User: An arginine on an exposed strand, with a second arginine beside it, marks this site on a DUF306 domain-containing protein from Cellulomonas.

The target is: MLRLVGRWRVDVRTATPPPADDATSSEPPRTASLTFEGDGQVFGTGGVNRLRGTWSVDGDTLTFGPVASTLMAGPTAAMHQEAELLRLLHEPLELRAPDGSPVTVLEPLAAPAGPTDDGAAARVELVAATGERLTLTRED

The starting 69-residue minibinder is: SDLSSFTDHEIRVIAGMARYLRKLLADLPDPGEPVMVIPRDEQGRYRGRRLTRAQLDRIVEYYRRHLAQ

Backbone model:
Amino acid sequence: MLRLVGRWRVDVRTATPPPADDATSSEPPRTASLTFEGDGQVFGTGGVNRLRGTWSVDGDTLTFGPVASTLMAGPTAAMHQEAELLRLLHEPLELRAPDGSPVTVLEPLAAPAGPTDDGAAARVELVAATGERLTLTRED
Amino acid sequence: SDLSSFTDHEIRVIAGMARYLRKLLADLPDPGEPVMVIPRDEQGRYRGRRLTRAQLDRIVEYYRRHLAQ
């Protein structure tokens, strides 16, 4: 069982590599993050813009409701990453452990009944039908 | 502001999001700047909408007067 509620770093994994002309490595990475709340809200950043929306889980499928974002401009690679994140958030996503096995999430508003060994769990993957994925790394 | 381009379904979705849309709008440096909202239509398709604070206030009022039960 996984407690999804909390703050996560998000890494976007798509088939299309970033443009090579954005390989200036001196800039700090633009980190995406999502915080899931027990009331069904989700918020964070795609690396450039602030994001807000809703989330729900049915079995091992995570679905986001309507997502809203600010409209600020940023470096080309960061804007590309954020666009890919937003695109993937609009797909149903299967929850998987890093080894590829399915994951079941605690109800969004459920309190933990007792200790779980996934309370310190570091990573989960959100996998689209295309095989593209978001890798979530817990930060709280 | 003019709501003629928004369907009743979009108005319901946006009004349901109003609490967190206001939070997002508060993050903007310029209070007149829009946010982007991507509601699903009744067929599950996404349609992106630009939305200012003034438009959100008008949508919430329209919803309360005409669409809420």
């Amino acid at each position: 069982m996984l407690r999804l509620v909390g703050r996560w770093r998000v890494d976007v994994r798509t088939a299309t590599p970033p443009p090579a002309d954005d390989a200036t490595s001196s800039e700090p990475p633009r980190t995406a993050s999502l915080t899931f709340e027990g009331d069904g809200q989700v918020f964070g950043t795609g690396g450039v813009n602030r994001l807000r929306g809703t989330w729900s889980v049915d079995g091992d499928t995570l679905t986001f409701g309507p997502v809203a974002s600010t409209l600020m401009a940023g470096p080309t690679a960061a804007m590309h990453q954020e666009a890919e994140l937003l695109r993937l958030l609009h797909e149903p996503l299967e929850l998987r452990a890093p080894d590829g096995s399915p994951v079941t999430v605690l109800e969004p508003l459920a309190a933990p009944a007792g200790p779980t060994d996934d309370g310190a769990a570091a990573r989960v993957e959100l996998v689209a039908a295309t095989g593209e994925r978001l890798t979530l790394t817990r930060e709280d | 502001s003019d709501l003629s381009s928004f369907t009743d379904h979009e108005i319901r979705v946006i009004a349901g999001m109003a609490r967190y849309l206001r939070k997002l709008l508060a993050d903007l440096p310029d209070p007149g700047e829009p946010v982007m909202v991507i509601p699903r239509d009744e067929q599950g398709r996404y349609r992106g909408r630009r939305l200012t604070r003034a438009q959100l206030d008008r949508i919430v009022e329209y919803y309360r007067r005409h669409l809420a039960q």

How do they meet?

Expert: The binder's first helix lies across the target's Arg52, Arg50 and Pro66, while its first strand pairs with the backbone of target Val67 and Ser69. All structures and effects here are computed predictions, untested by experiment.

User: Is histidine in place of the binder's Leu24 deleterious to binding?

Expert: Leu24 nestles against target residues 50–52 and 68–70. Yes, the mutation is predicted to be severely deleterious. No reliable pose emerges, perhaps because a polar ring suits this enclosed spot poorly.

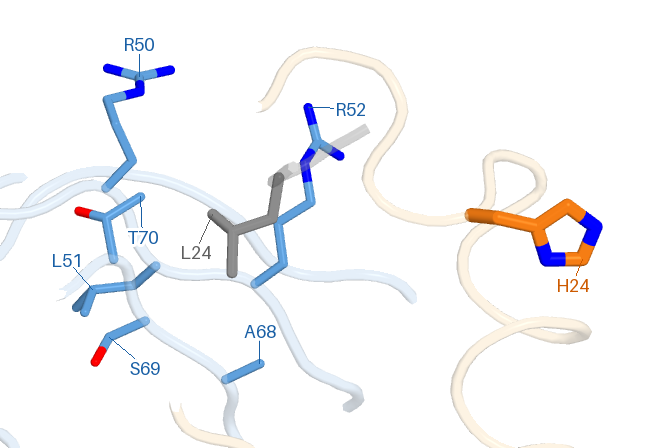
Histidine (orange) in place of Leu24 (gray), overlaid on the parent's pose, with target residues 50–52 and 68–70 in blue. Throughout, dashed lines are the polar contacts of just the one model drawn; only those that persist from model to model count as bonds in the text.

User: With valine in place of Leu21 and serine in place of Leu24, does the binder hold on as well as its parent, the best design so far?

Expert: Leu21 only grazes target Ala68, whereas Leu24 is central. No, the predicted hold is far weaker, with no convincing pose. Losing Leu24's bulk is a plausible cause, though the mutations are not separated.

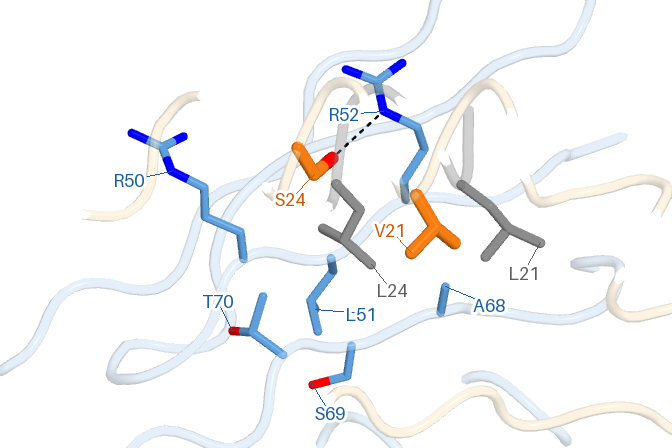
Serine in place of Leu24 and valine in place of Leu21, near target Arg52 and Ala68.

User: How do tryptophan in place of Tyr20 and threonine in place of Met36 affect recognition?

Expert: Tyr20 covers target Gln41 and residues 52–54; Met36 pairs with target Ser69's backbone and touches Leu71. Predicted recognition suffers greatly. Without a dependable pose, neither mutation can be singled out.

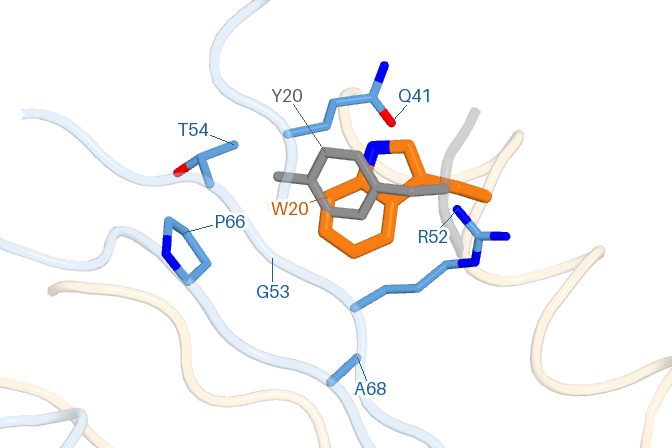
Tryptophan in place of Tyr20, near target Gln41, Arg52 and Thr54.

User: Are arginine in place of Asp27 and alanine in place of Pro34 deleterious?

Expert: Asp27 forms a salt bridge with target Arg50, and Pro34 rests on target Leu71. Yes, the pair is predicted to be very harmful. The binder finds no clear placement; charge repulsion and a looser loop could both contribute.

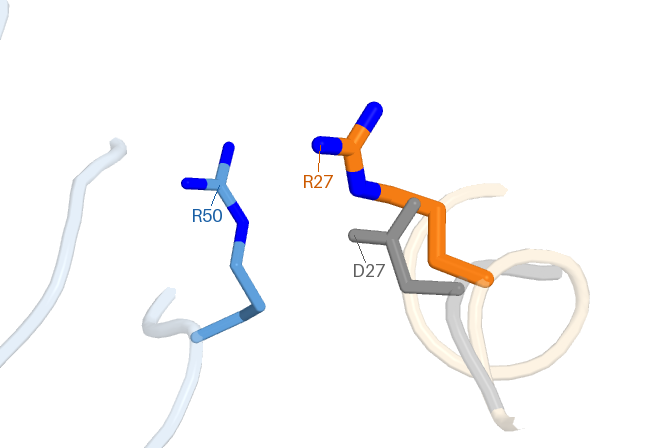
Arginine in place of Asp27, overlaid on the parent's pose beside target Arg50.

User: Does the mutant with phenylalanine in place of Met17 and glutamate in place of Asp27 hold on as well?

Expert: Met17 touches target Pro66, and Asp27 pairs with target Arg50. Yes, and it is predicted to hold even better, becoming the parent. Phe17 additionally reaches target Gly53 and Thr54, Glu27 keeps the salt bridge, and binder Val37 meets target Ala68. Either the broader ring or the longer acid could be responsible.

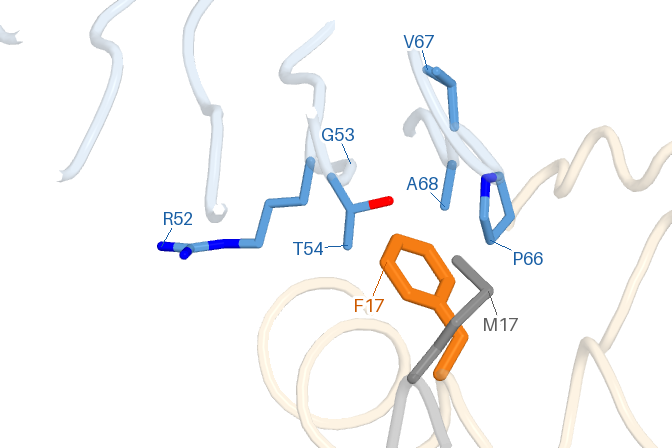
Phenylalanine in place of Met17, near target Gly53, Thr54 and Pro66.

User: What does leucine in place of Arg40 do to recognition?

Expert: Arg40 hydrogen-bonds to the backbone of target His90. Predicted recognition looks essentially the same, so the parent stays. Leu40 makes no lasting contact and binder Val37 leaves target Ala68, suggesting both interactions are dispensable.

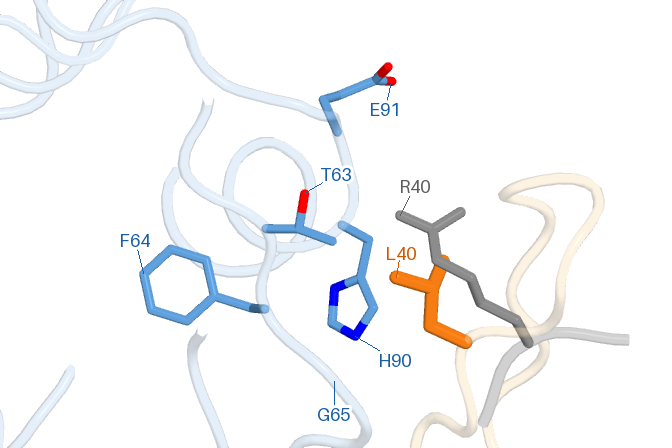
Leucine in place of Arg40, near target His90 and Glu91.

User: Is valine in place of Tyr20 deleterious?

Expert: In this parent, Tyr20 lies against target Gln41 and Thr54. No, valine is predicted to be advantageous, and it carries forward. It touches target Gln41, Arg52 and Gly53, while binder Lys23 gains a hydrogen bond to Gln41. A compact side chain may let the helix settle more snugly.

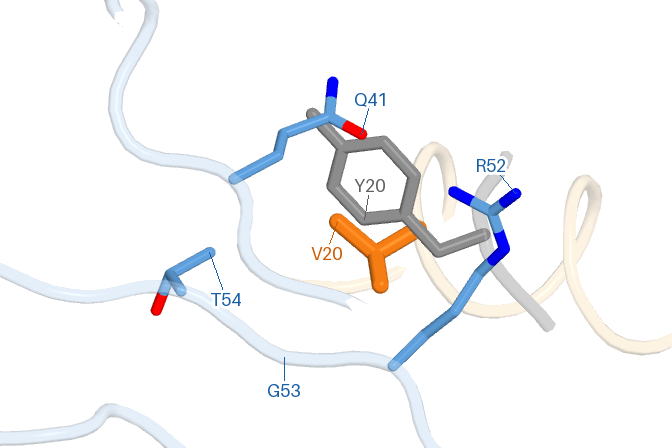
Valine in place of Tyr20, near target Gln41, Arg52 and Gly53.

User: With lysine in place of Leu24 and tryptophan in place of Val35, does the binder keep its hold?

Expert: Leu24 sits between the target's arginines and residues 68–70; Val35 merely brushes target Ser69 and Leu71. No, the modelled hold is far poorer, with no trustworthy pose. Positive charge beside the arginines is suspect, though tryptophan may contribute.

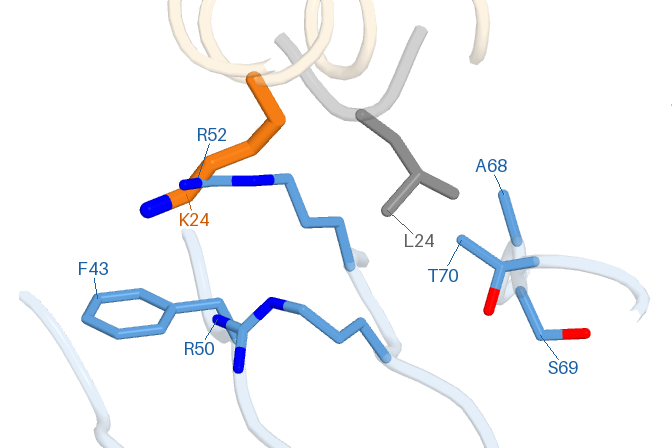
Lysine in place of Leu24, overlaid on the parent's pose near target Arg50 and Arg52.

User: How does methionine in place of Phe17 affect recognition?

Expert: Phe17 spans target Gly53, Thr54, Pro66 and Val67. Predicted recognition is about unchanged, and the parent keeps phenylalanine. Methionine touches only Pro66, so the ring's extra reach apparently adds little.

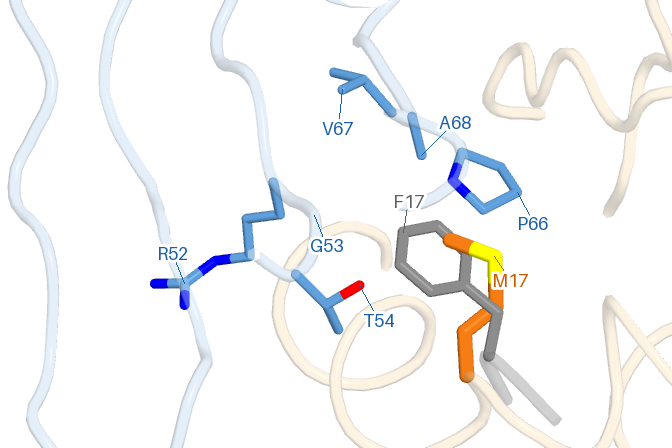
Methionine in place of Phe17, near target Gly53, Thr54 and Pro66.

User: Is lysine in place of Leu24 deleterious by itself?

Expert: Leu24 contacts target Arg50, Arg52 and residues 68–70. Yes, the predicted damage is severe. Lysine alone leaves no credible pose, probably because it puts a positive charge into a snug spot flanked by arginines.

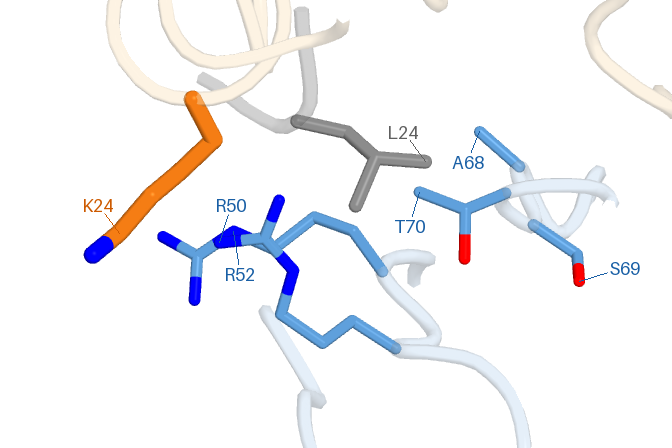
Lysine in place of Leu24, near target Arg50, Arg52 and Thr70.

User: Does the mutant with tryptophan in place of Val20 and glutamine in place of Glu27 hold on as well?

Expert: Val20 touches target Gln41, Arg52 and Gly53, and Glu27 now bridges both target arginines. No, it is predicted to hold less well. Trp20 hydrogen-bonds to target Gln41 and Gln27 to target Arg50, but the salt bridges vanish. Binder Lys23 also loses its bond to Gln41, and Leu24 its contact with Arg52. Lost charge and added bulk may both matter.

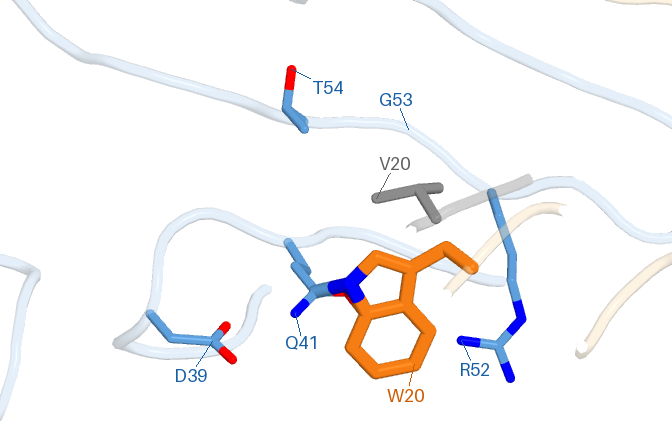
Tryptophan in place of Val20, near target Gln41 and Arg52.

User: Can you explain the effect on recognition of methionine in place of Phe17 with leucine in place of Tyr46?

Expert: Phe17 covers the patch around target Pro66, and Tyr46 leans on target His90. Predicted recognition improves, and both mutations carry forward. Met17 keeps Pro66 and Leu46 keeps His90, while binder Ile38 reaches target Leu86 and binder Arg40 forms a salt bridge with target Glu91. Since methionine alone is neutral, leucine probably supplies the gain, perhaps by letting its neighbours approach the target's helix.

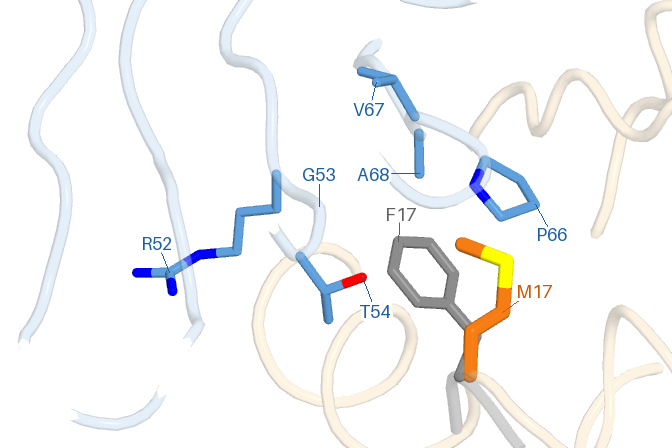
Methionine in place of Phe17, beside target Thr54, Pro66 and Val67.

User: Are glutamate in place of Lys23 and proline in place of Leu24 deleterious?

Expert: Lys23 hydrogen-bonds to target Gln41 and lies against Arg52; Leu24 fills the central spot. Yes, they are predicted to be highly deleterious. No pose is well supported. Proline probably disrupts the helix, although glutamate's share is unknown.

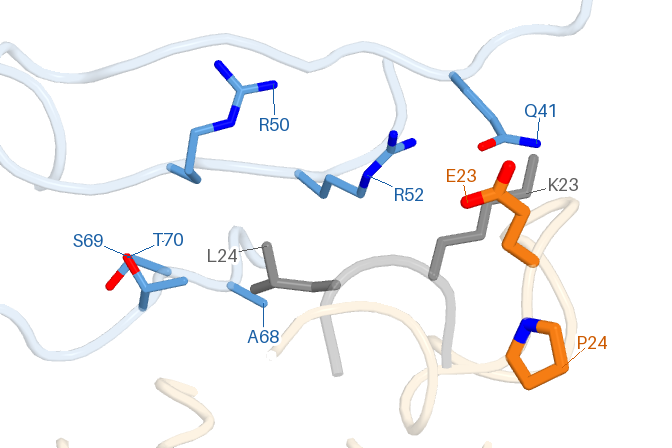
Proline in place of Leu24 and glutamate in place of Lys23, overlaid on the parent's pose near target Gln41 and Arg52.

User: With phenylalanine in place of Met17 and tryptophan in place of Leu24, is the hold as good as before?

Expert: Met17 touches target Pro66, and Leu24 the target's arginines and residues 68–70. No, the computed hold is weaker. Both rings reach more of the target, but binder Val20 leaves target Gly53 and Lys23 loses its bond to target Gln41. With position 17 indifferent earlier, tryptophan may be propping the helix away.

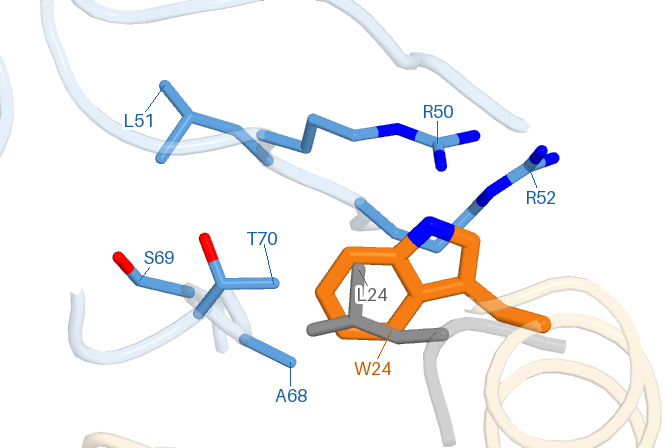
Tryptophan in place of Leu24, near target Arg50, Leu51 and Arg52.

User: What happens to recognition with phenylalanine in place of Leu25?

Expert: Leu25 has no persistent target contact. Predicted recognition looks much the same, and leucine stays. Phenylalanine does not engage the target either, which likely explains the indifference.

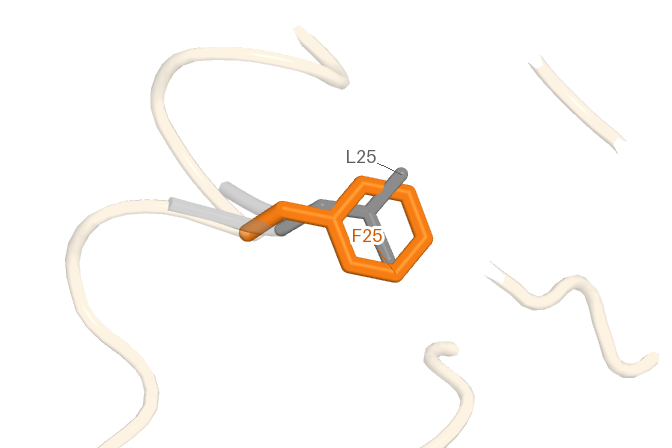
Phenylalanine in place of Leu25, with no target residue near enough to draw.

User: Is arginine in place of Lys23 deleterious?

Expert: Lys23 bonds to target Gln41, close to the like-charged Arg52. No, it is predicted to be neutral, so lysine remains. Arginine keeps that bond and adds a salt bridge to target Glu37, but the binder's contacts with target Leu86 and Glu91 lapse, possibly cancelling the gain.

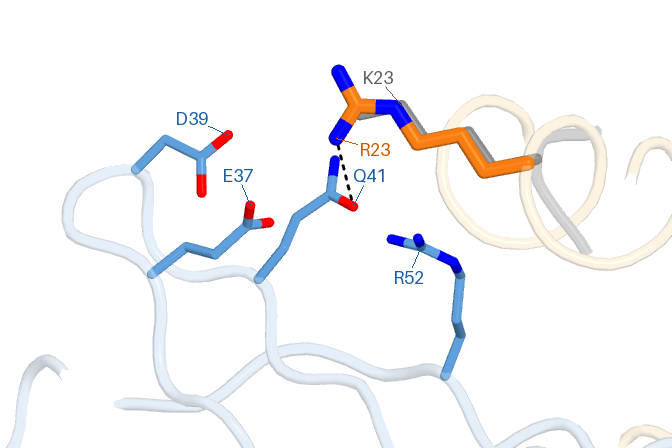
Arginine in place of Lys23, near target Glu37, Gln41 and Arg52.

User: Does the mutant with methionine in place of Pro39 hold on as well?

Expert: Pro39 scarcely reaches target Pro66. Yes, and even better by prediction, so it is kept. Met39 rests against Pro66, and binder Leu46 gains target Arg87. The longer nonpolar side chain plausibly fills space that proline leaves open.

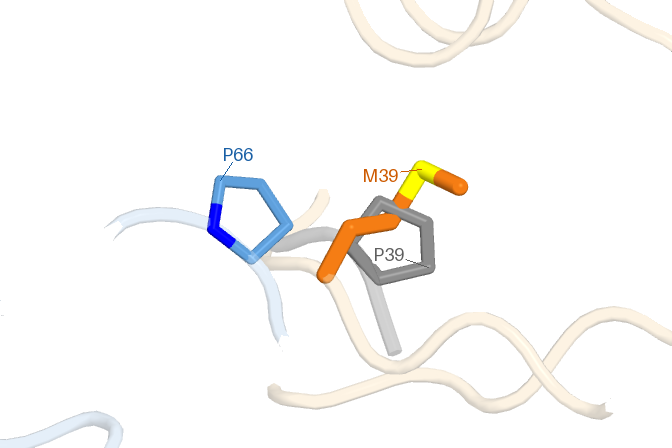
Methionine in place of Pro39, beside target Pro66.

User: Which design ranks highest, and what does this target want?

Expert: That last mutant ranks highest, far above the start, with a confidently predicted interface. It carries Val20, Glu27, Met39 and Leu46: SDLSSFTDHEIRVIAGMARVLRKLLAELPDPGEPVMVIMRDEQGRLRGRRLTRAQLDRIVEYYRRHLAQ

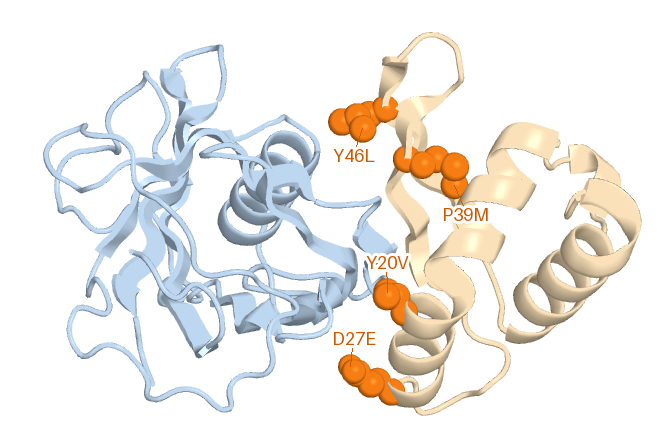
The final complex, with the target pale blue, the binder pale orange and side chains differing from the start as orange spheres.

The predictions favor a binder helix with leucine at 24, compact valine at 20, and an acid at 27 facing target Arg50 and Arg52. Lysine or arginine at 23 can bond to target Gln41. The binder's Met36 and Ile38 pair with the target's backbone, its nonpolar Val13, Met17 and Met39 surround target Pro66, and leucine at 46 suits target Arg87 and His90.

Binder positions 17, 25 and 40 tolerate the alternatives tried. The predictions argue most clearly against histidine or lysine at 24. Judging from combined mutations, they also disfavor serine, proline or tryptophan there, tryptophan at 20, and losing the negative charge at 27.